Client: The target is an HTH iclR-type domain-containing protein from Microbacterium: MPVKPDPSYDDAVTLVRNRTHLRVVEYIREHPAAYVSDILDGTETPKGTLGRVLRALVELGVLTIDVPPEKRGTGRNYRYTVDETRVRELLTALETELLGDFSPPQ

The starting minibinder is: DDDDDDDDDFFYEIIRELKAIVKEIKKFRKSHKKGNRGARKRLIRRLRRLLKKVKKFKDGKDGWFFAFLIALIERLIKRIEYLEEMNK

Predicted structure:
Amino acid sequence: MPVKPDPSYDDAVTLVRNRTHLRVVEYIREHPAAYVSDILDGTETPKGTLGRVLRALVELGVLTIDVPPEKRGTGRNYRYTVDETRVRELLTALETELLGDFSPPQ
Amino acid sequence: DDDDDDDDDFFYEIIRELKAIVKEIKKFRKSHKKGNRGARKRLIRRLRRLLKKVKKFKDGKDGWFFAFLIALIERLIKRIEYLEEMNK
Repeated sequence: MPVKPDPSYDDAVTLVRNRTHLRVVEYIREHPAAYVSDILDGTETPKGTLGRVLRALVELGVLTIDVPPEKRGTGRNYRYTVDETRVRELLTALETELLGDFSPPQ
Repeated sequence: DDDDDDDDDFFYEIIRELKAIVKEIKKFRKSHKKGNRGARKRLIRRLRRLLKKVKKFKDGKDGWFFAFLIALIERLIKRIEYLEEMNK
């Protein structure tokens, strides 16, 4: 059941302020439906750090988790996918806050 | 004096600098071009320096987020240059 928070500047800052957030999102965008083990190898992020980063990115609505209903509680690893619409919403919020009325038409 | 980390503040530092530049640009909206030509040239130089920093830090990677920053900085430069052209 996907729940997207409303776009906001604070969420956008949270996303871009931590370079590990950006590295993980970039990796998953290039490797959709990635398992944690794939992300660990691809980003060289410590396991504990990655766990916290993935949770934060899901809370921001940037990542979605694929958990099949008949596999609930079976201990299966989650698969992560980037919600590109949500990322664009956050980047737009960041641009709007930074540029305000000055923002170029494009 | 143990703060010698190459930390991950680079992206945030760029955001902070862009905020400062935009604040200065907004001041020009209260003034005519005649009084602010030197200030606009300085802001364009700052933006070009930031663009160079982002491109150097990226070092050939075409990350989604660094592409966003590059495009944003380039749009700001073009907008300021357009305003200068229109107000000659």

Consultant: All structures here are computed, and binding changes reflect how a model rates each variant's interface, not measurements.

Client: What happens with binder lysine 26 to methionine, tryptophan 64 to alanine and phenylalanine 65 to leucine?

Consultant: Predicted binding is reduced. In helix 3, Ala64 loses tryptophan's packing, and Leu65 keeps only target Leu22 and Val25 from a broad, mostly hydrophobic patch. Met26 reaches target Asp101 and Phe102, apparently too little compensation. The starting design remains the incumbent.

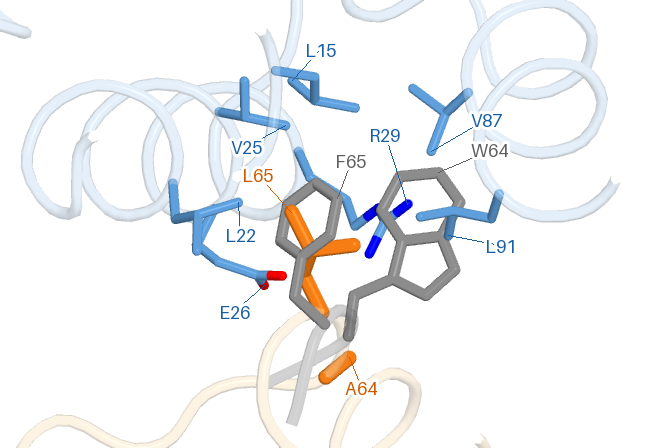
Phenylalanine 65 to leucine and tryptophan 64 to alanine near target Leu22, Val25 and Val87, with old side chains gray, new ones orange and target residues blue. Throughout, dashed lines are the polar contacts of just the one model drawn; the text goes by what most predictions agree on, which may be fewer bonds.

Client: Lysine 19 to methionine and valine 22 to tryptophan?

Consultant: This mutant is predicted to bind more weakly. In helix 1, Met19 gives up a hydrogen bond to target Tyr9 and packing against Leu98, while Trp22 merely meets the same Leu98 that valine did.

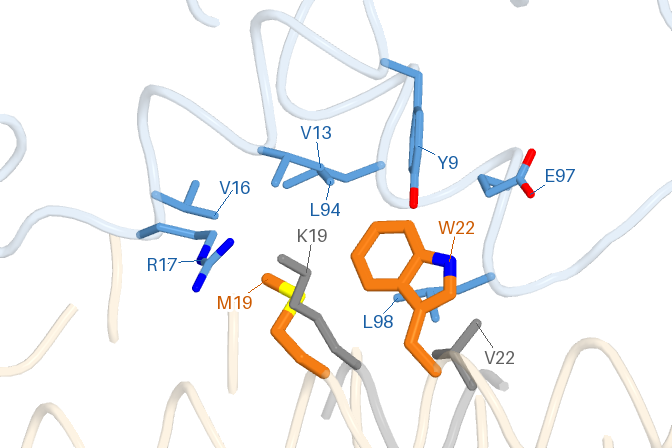
Valine 22 to tryptophan and lysine 19 to methionine near target Tyr9 and Leu98, with the old binder overlaid on the new pose.

Client: Lysine 19 to arginine, aspartate 62 to glutamate and phenylalanine 66 to lysine?

Consultant: Predicted binding is improved, making this the incumbent. Binder Arg19 still packs against target Tyr9 and Leu98 and adds a salt bridge to Glu97. Glu62, longer than the uninvolved aspartate, pairs with target Arg19 and Arg23. Lys66 makes no lasting contact. Either new charge pairing could explain the gain.

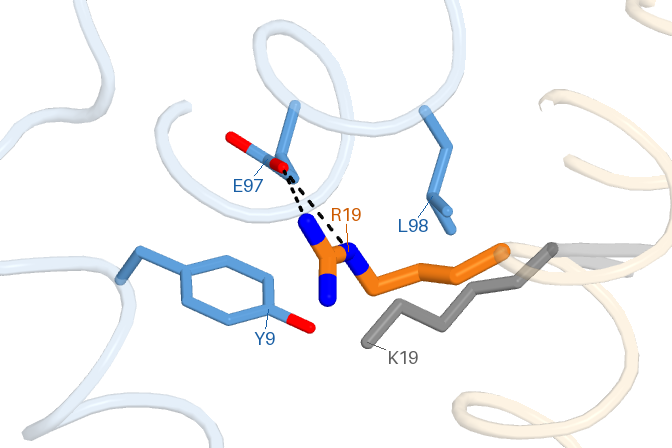
Lysine 19 to arginine beside target Tyr9, Glu97 and Leu98.

Client: Phenylalanine 11 to lysine and phenylalanine 68 to tyrosine?

Consultant: The pair is predicted to destabilize the complex greatly, and no reliable pose emerges. Phe11 had packed against target Arg19 and Leu22, and Phe68 against Leu91, Leu94 and Glu95. Lysine may suit that first site poorly, but the new contacts are unknown.

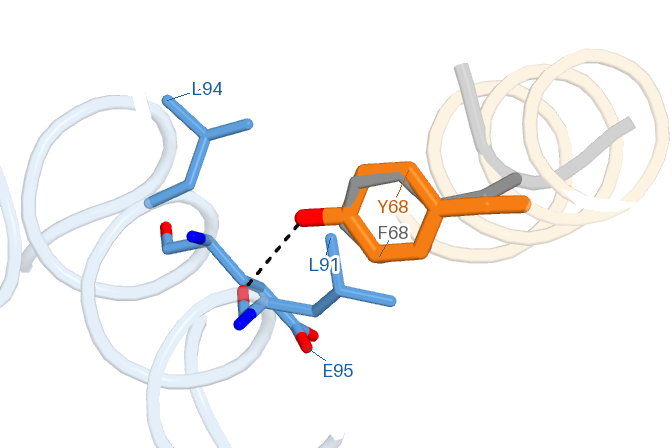
Phenylalanine 68 to tyrosine near target Leu91, Leu94 and Glu95.

Client: Aspartate 1 to glutamine, aspartate 8 to tryptophan and phenylalanine 57 to glutamine?

Consultant: Predicted binding is reduced. Among these loop positions, Gln1 stays uninvolved, Trp8 rests on target Arg17 and Asn18, which aspartate only grazed, and Gln57 replaces packing on target Arg19 with a hydrogen bond. Losing that ring may outweigh the gains.

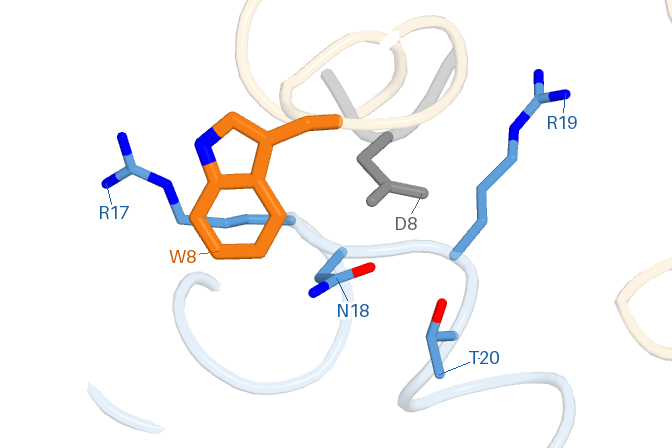
Aspartate 8 to tryptophan beside target Arg17 and Asn18.

Client: Phenylalanine 68 to leucine, arginine 75 to glycine and tyrosine 82 to methionine?

Consultant: This mutant is predicted to bind far more weakly. Leu68 retains only target Leu91, and Gly75 forfeits the salt bridge to target Glu95 and packing on Leu99. Glycine may also loosen the helix. Position 82 has no steady contact either way.

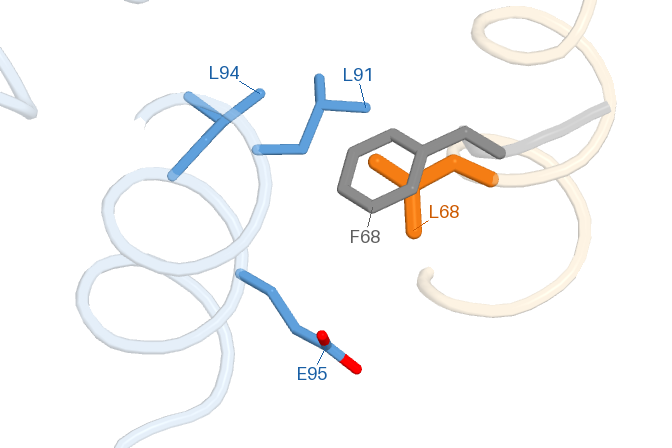
Phenylalanine 68 to leucine near target Leu91, Leu94 and Glu95.

Client: Aspartate 8 to serine and leucine 72 to lysine?

Consultant: Predicted binding falls sharply. Ser8, like aspartate, hardly reaches the target. Lys72 gains a salt bridge to target Glu95 but loses Leu98, and a charge beside target Leu99 probably costs more than the bridge returns.

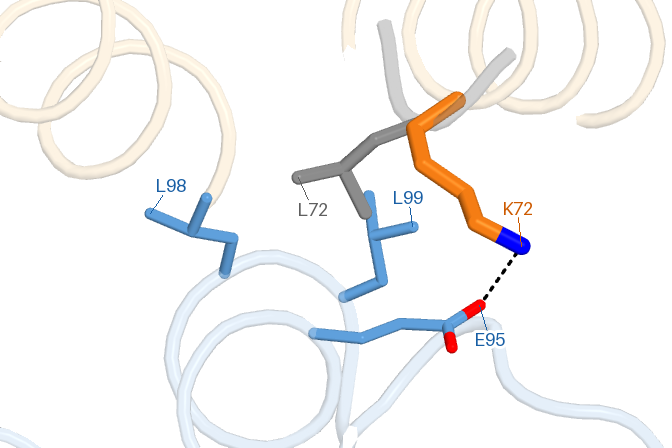
Leucine 72 to lysine beside target Glu95, Leu98 and Leu99.

Client: Phenylalanine 68 to tyrosine and tyrosine 82 to phenylalanine?

Consultant: Predicted binding is essentially unchanged, so the incumbent stays. Tyr68 loses target Leu94 but keeps Leu91 and Glu95, hydrogen bonding to both. Phe82 remains uninvolved. This points to Lys11 as the likelier cause of the earlier collapse.

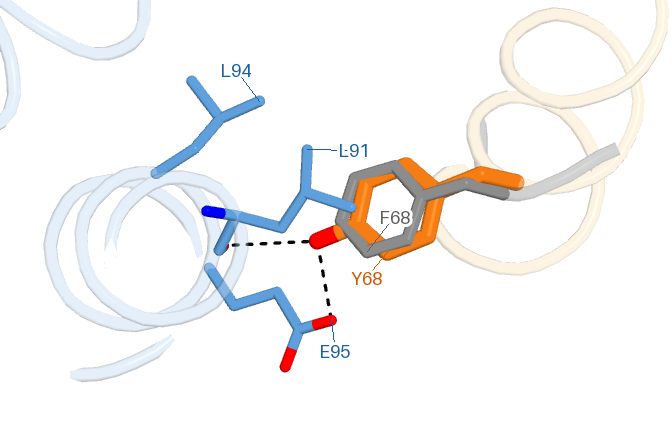
Phenylalanine 68 to tyrosine beside target Leu91, Leu94 and Glu95.

Client: Tyrosine 12 to methionine, valine 22 to isoleucine and phenylalanine 68 to aspartate?

Consultant: Together they are predicted to destabilize the complex severely. Met12 loses target Val13 and only brushes Arg17, while Ile22 shifts from target Phe102 to Leu98. Asp68 pairs with target Arg88 but abandons Leu94 and Glu95. A salt bridge seems poor compensation for two aromatic rings.

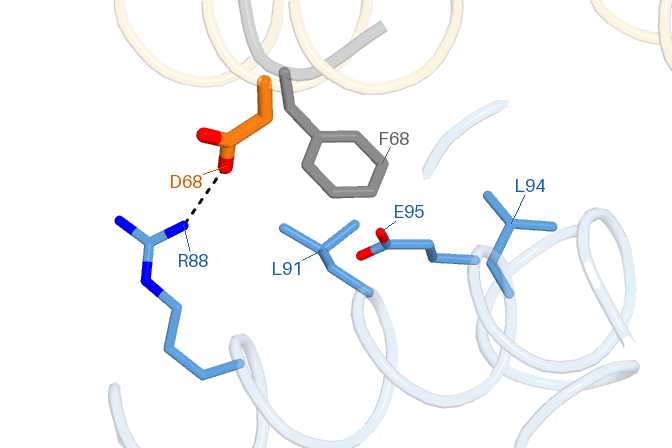
Phenylalanine 68 to aspartate near target Arg88, Leu91 and Leu94.

Client: Aspartate 8 to proline and phenylalanine 68 to leucine?

Consultant: Much weaker binding is predicted. Position 8 was already marginal, whereas Leu68 only skims target Leu91, where phenylalanine spanned three residues. Proline may contribute, but both Leu68 mutants suggest this site needs a ring.

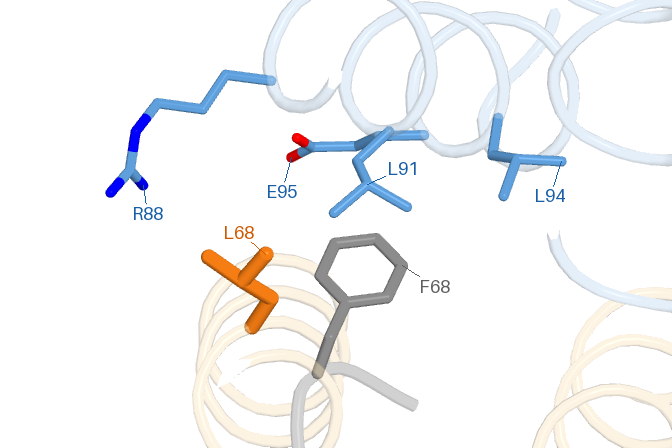
Phenylalanine 68 to leucine near target Arg88, Leu91, Leu94 and Glu95.

Client: Aspartate 1 to isoleucine, aspartate 8 to phenylalanine and arginine 19 to histidine?

Consultant: Predicted binding holds about level, and the incumbent stays. Ile1 and Phe8 add almost no contact. His19 loses target Tyr9 but keeps Leu98 and hydrogen bonds to Glu97, so a polar contact may suffice in place of the salt bridge.

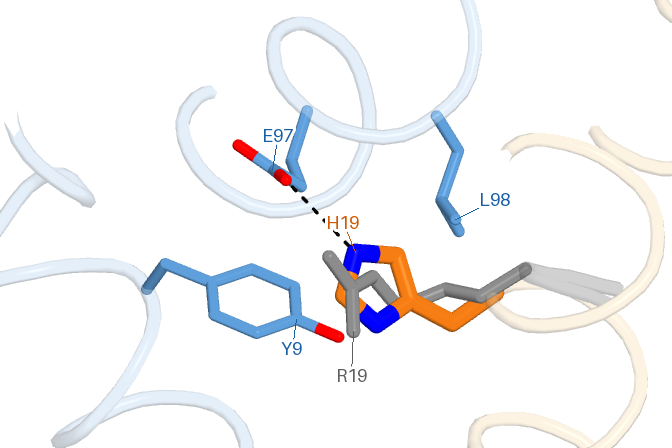
Arginine 19 to histidine beside target Tyr9, Glu97 and Leu98.

Client: Tryptophan 64 to methionine and tyrosine 82 to methionine?

Consultant: This mutant is predicted to bind more weakly. Trp64 covered target Leu22, Val25, Glu26, Val87 and Leu91 and hydrogen bonded to Leu22's backbone. Met64 packs only against target Arg29 and Val87, with a backbone bond to Glu26. Since Met82 makes no steady contact, the lost indole is the likelier cause.

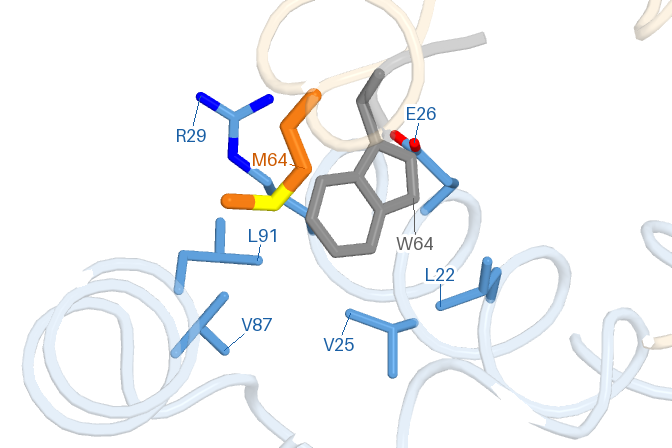
Tryptophan 64 to methionine near target Leu22, Val25, Val87 and Leu91.

Client: Isoleucine 15 to valine and leucine 83 to tyrosine?

Consultant: These substitutions are predicted to stabilize the complex, giving a new incumbent. Their own contacts don't explain it: Val15 eases off target Leu94, and Tyr83 leaves target Phe102. Elsewhere, binder Asp8 gains a backbone hydrogen bond with target Arg19, and binder Tyr12 bonds to target Arg17, perhaps because helix 1 settles differently.

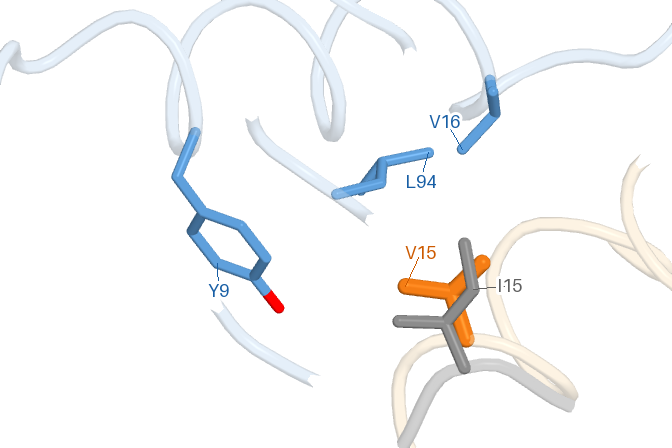
Isoleucine 15 to valine near target Tyr9, Val16 and Leu94.

Client: Phenylalanine 11 to tryptophan and arginine 79 to phenylalanine?

Consultant: Predicted binding is greatly reduced. Trp11 keeps target Leu22 and adds Arg19. Phe79 keeps target Phe102 but loses both packing and a hydrogen bond with Leu99, whose backbone a phenyl ring cannot donate to. Binder Lys26 also loses its salt bridge with target Asp101.

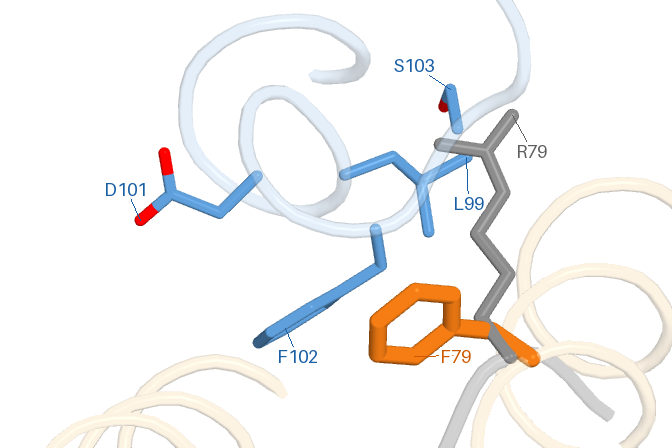
Arginine 79 to phenylalanine beside target Leu99 and Phe102.

Client: Aspartate 8 to proline, phenylalanine 10 to valine and leucine 76 to asparagine?

Consultant: This mutant is predicted to bind much more weakly. Pro8 loses the backbone bond with target Arg19, which Val10 only grazes. Asn76 keeps target Leu99 but trades Phe102 packing for backbone hydrogen bonds to Leu98 and Gly100, probably a poor exchange on this hydrophobic patch.

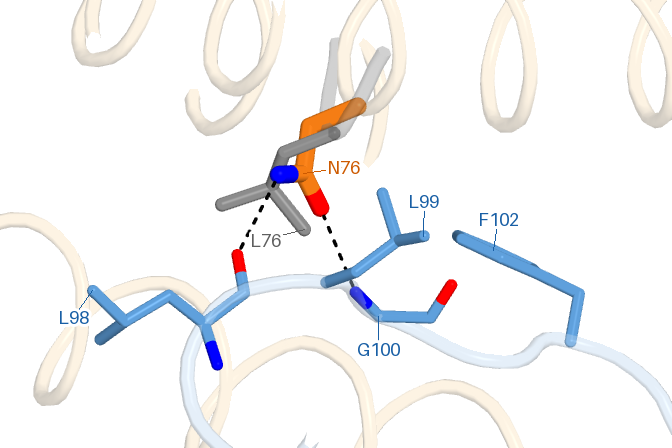
Leucine 76 to asparagine near target Leu98, Leu99, Gly100 and Phe102.

Client: Phenylalanine 11 to tryptophan and leucine 76 to asparagine?

Consultant: Predicted binding is reduced. Trp11 again adds target Arg19, and Asn76 again gives up target Phe102. The drop is smaller than when Asn76 came with Pro8 and Val10, suggesting those added harm, though neither substitution here is isolated.

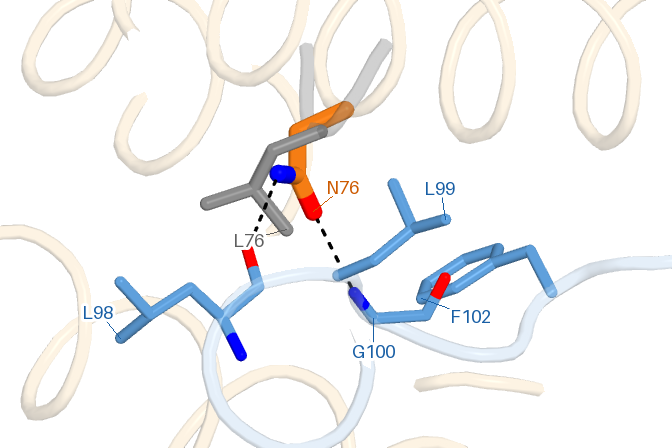
Leucine 76 to asparagine beside target Leu98, Leu99, Gly100 and Phe102.

Client: Which design is best overall?

Consultant: The incumbent carrying Val15, Arg19, Glu62, Lys66 and Tyr83, predicted to bind far more tightly than the start: DDDDDDDDDFFYEIVRELRAIVKEIKKFRKSHKKGNRGARKRLIRRLRRLLKKVKKFKDGKEGWFKAFLIALIERLIKRIEYYEEMNK

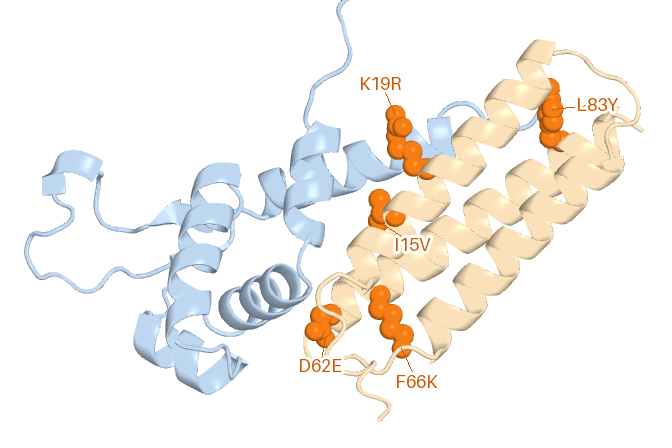
The final complex, with the target pale blue, the binder pale orange and side chains differing from the start as orange spheres.

Client: What does this target want from a binder?

Consultant: The predictions favor broad hydrophobic coverage with complementary charges around it. Binder Phe11, Trp64 and Phe65 cover the surface around target Leu22, and position 68 wants phenylalanine or tyrosine against target Leu91. Leucines at 72 and 76 suit the patch formed by target Leu98, Leu99 and Phe102.

Around these, the predictions favor binder arginine or histidine at 19 facing target Glu97, Glu62 facing target Arg19 and Arg23, Arg75 facing target Glu95, and Arg79 bonding to target Leu99's backbone. They disfavor shrinking the aromatic anchors or putting charged or small polar side chains at the hydrophobic sites, even when a new bond forms. Because the substitutions came in groups, each position's preference remains an inference.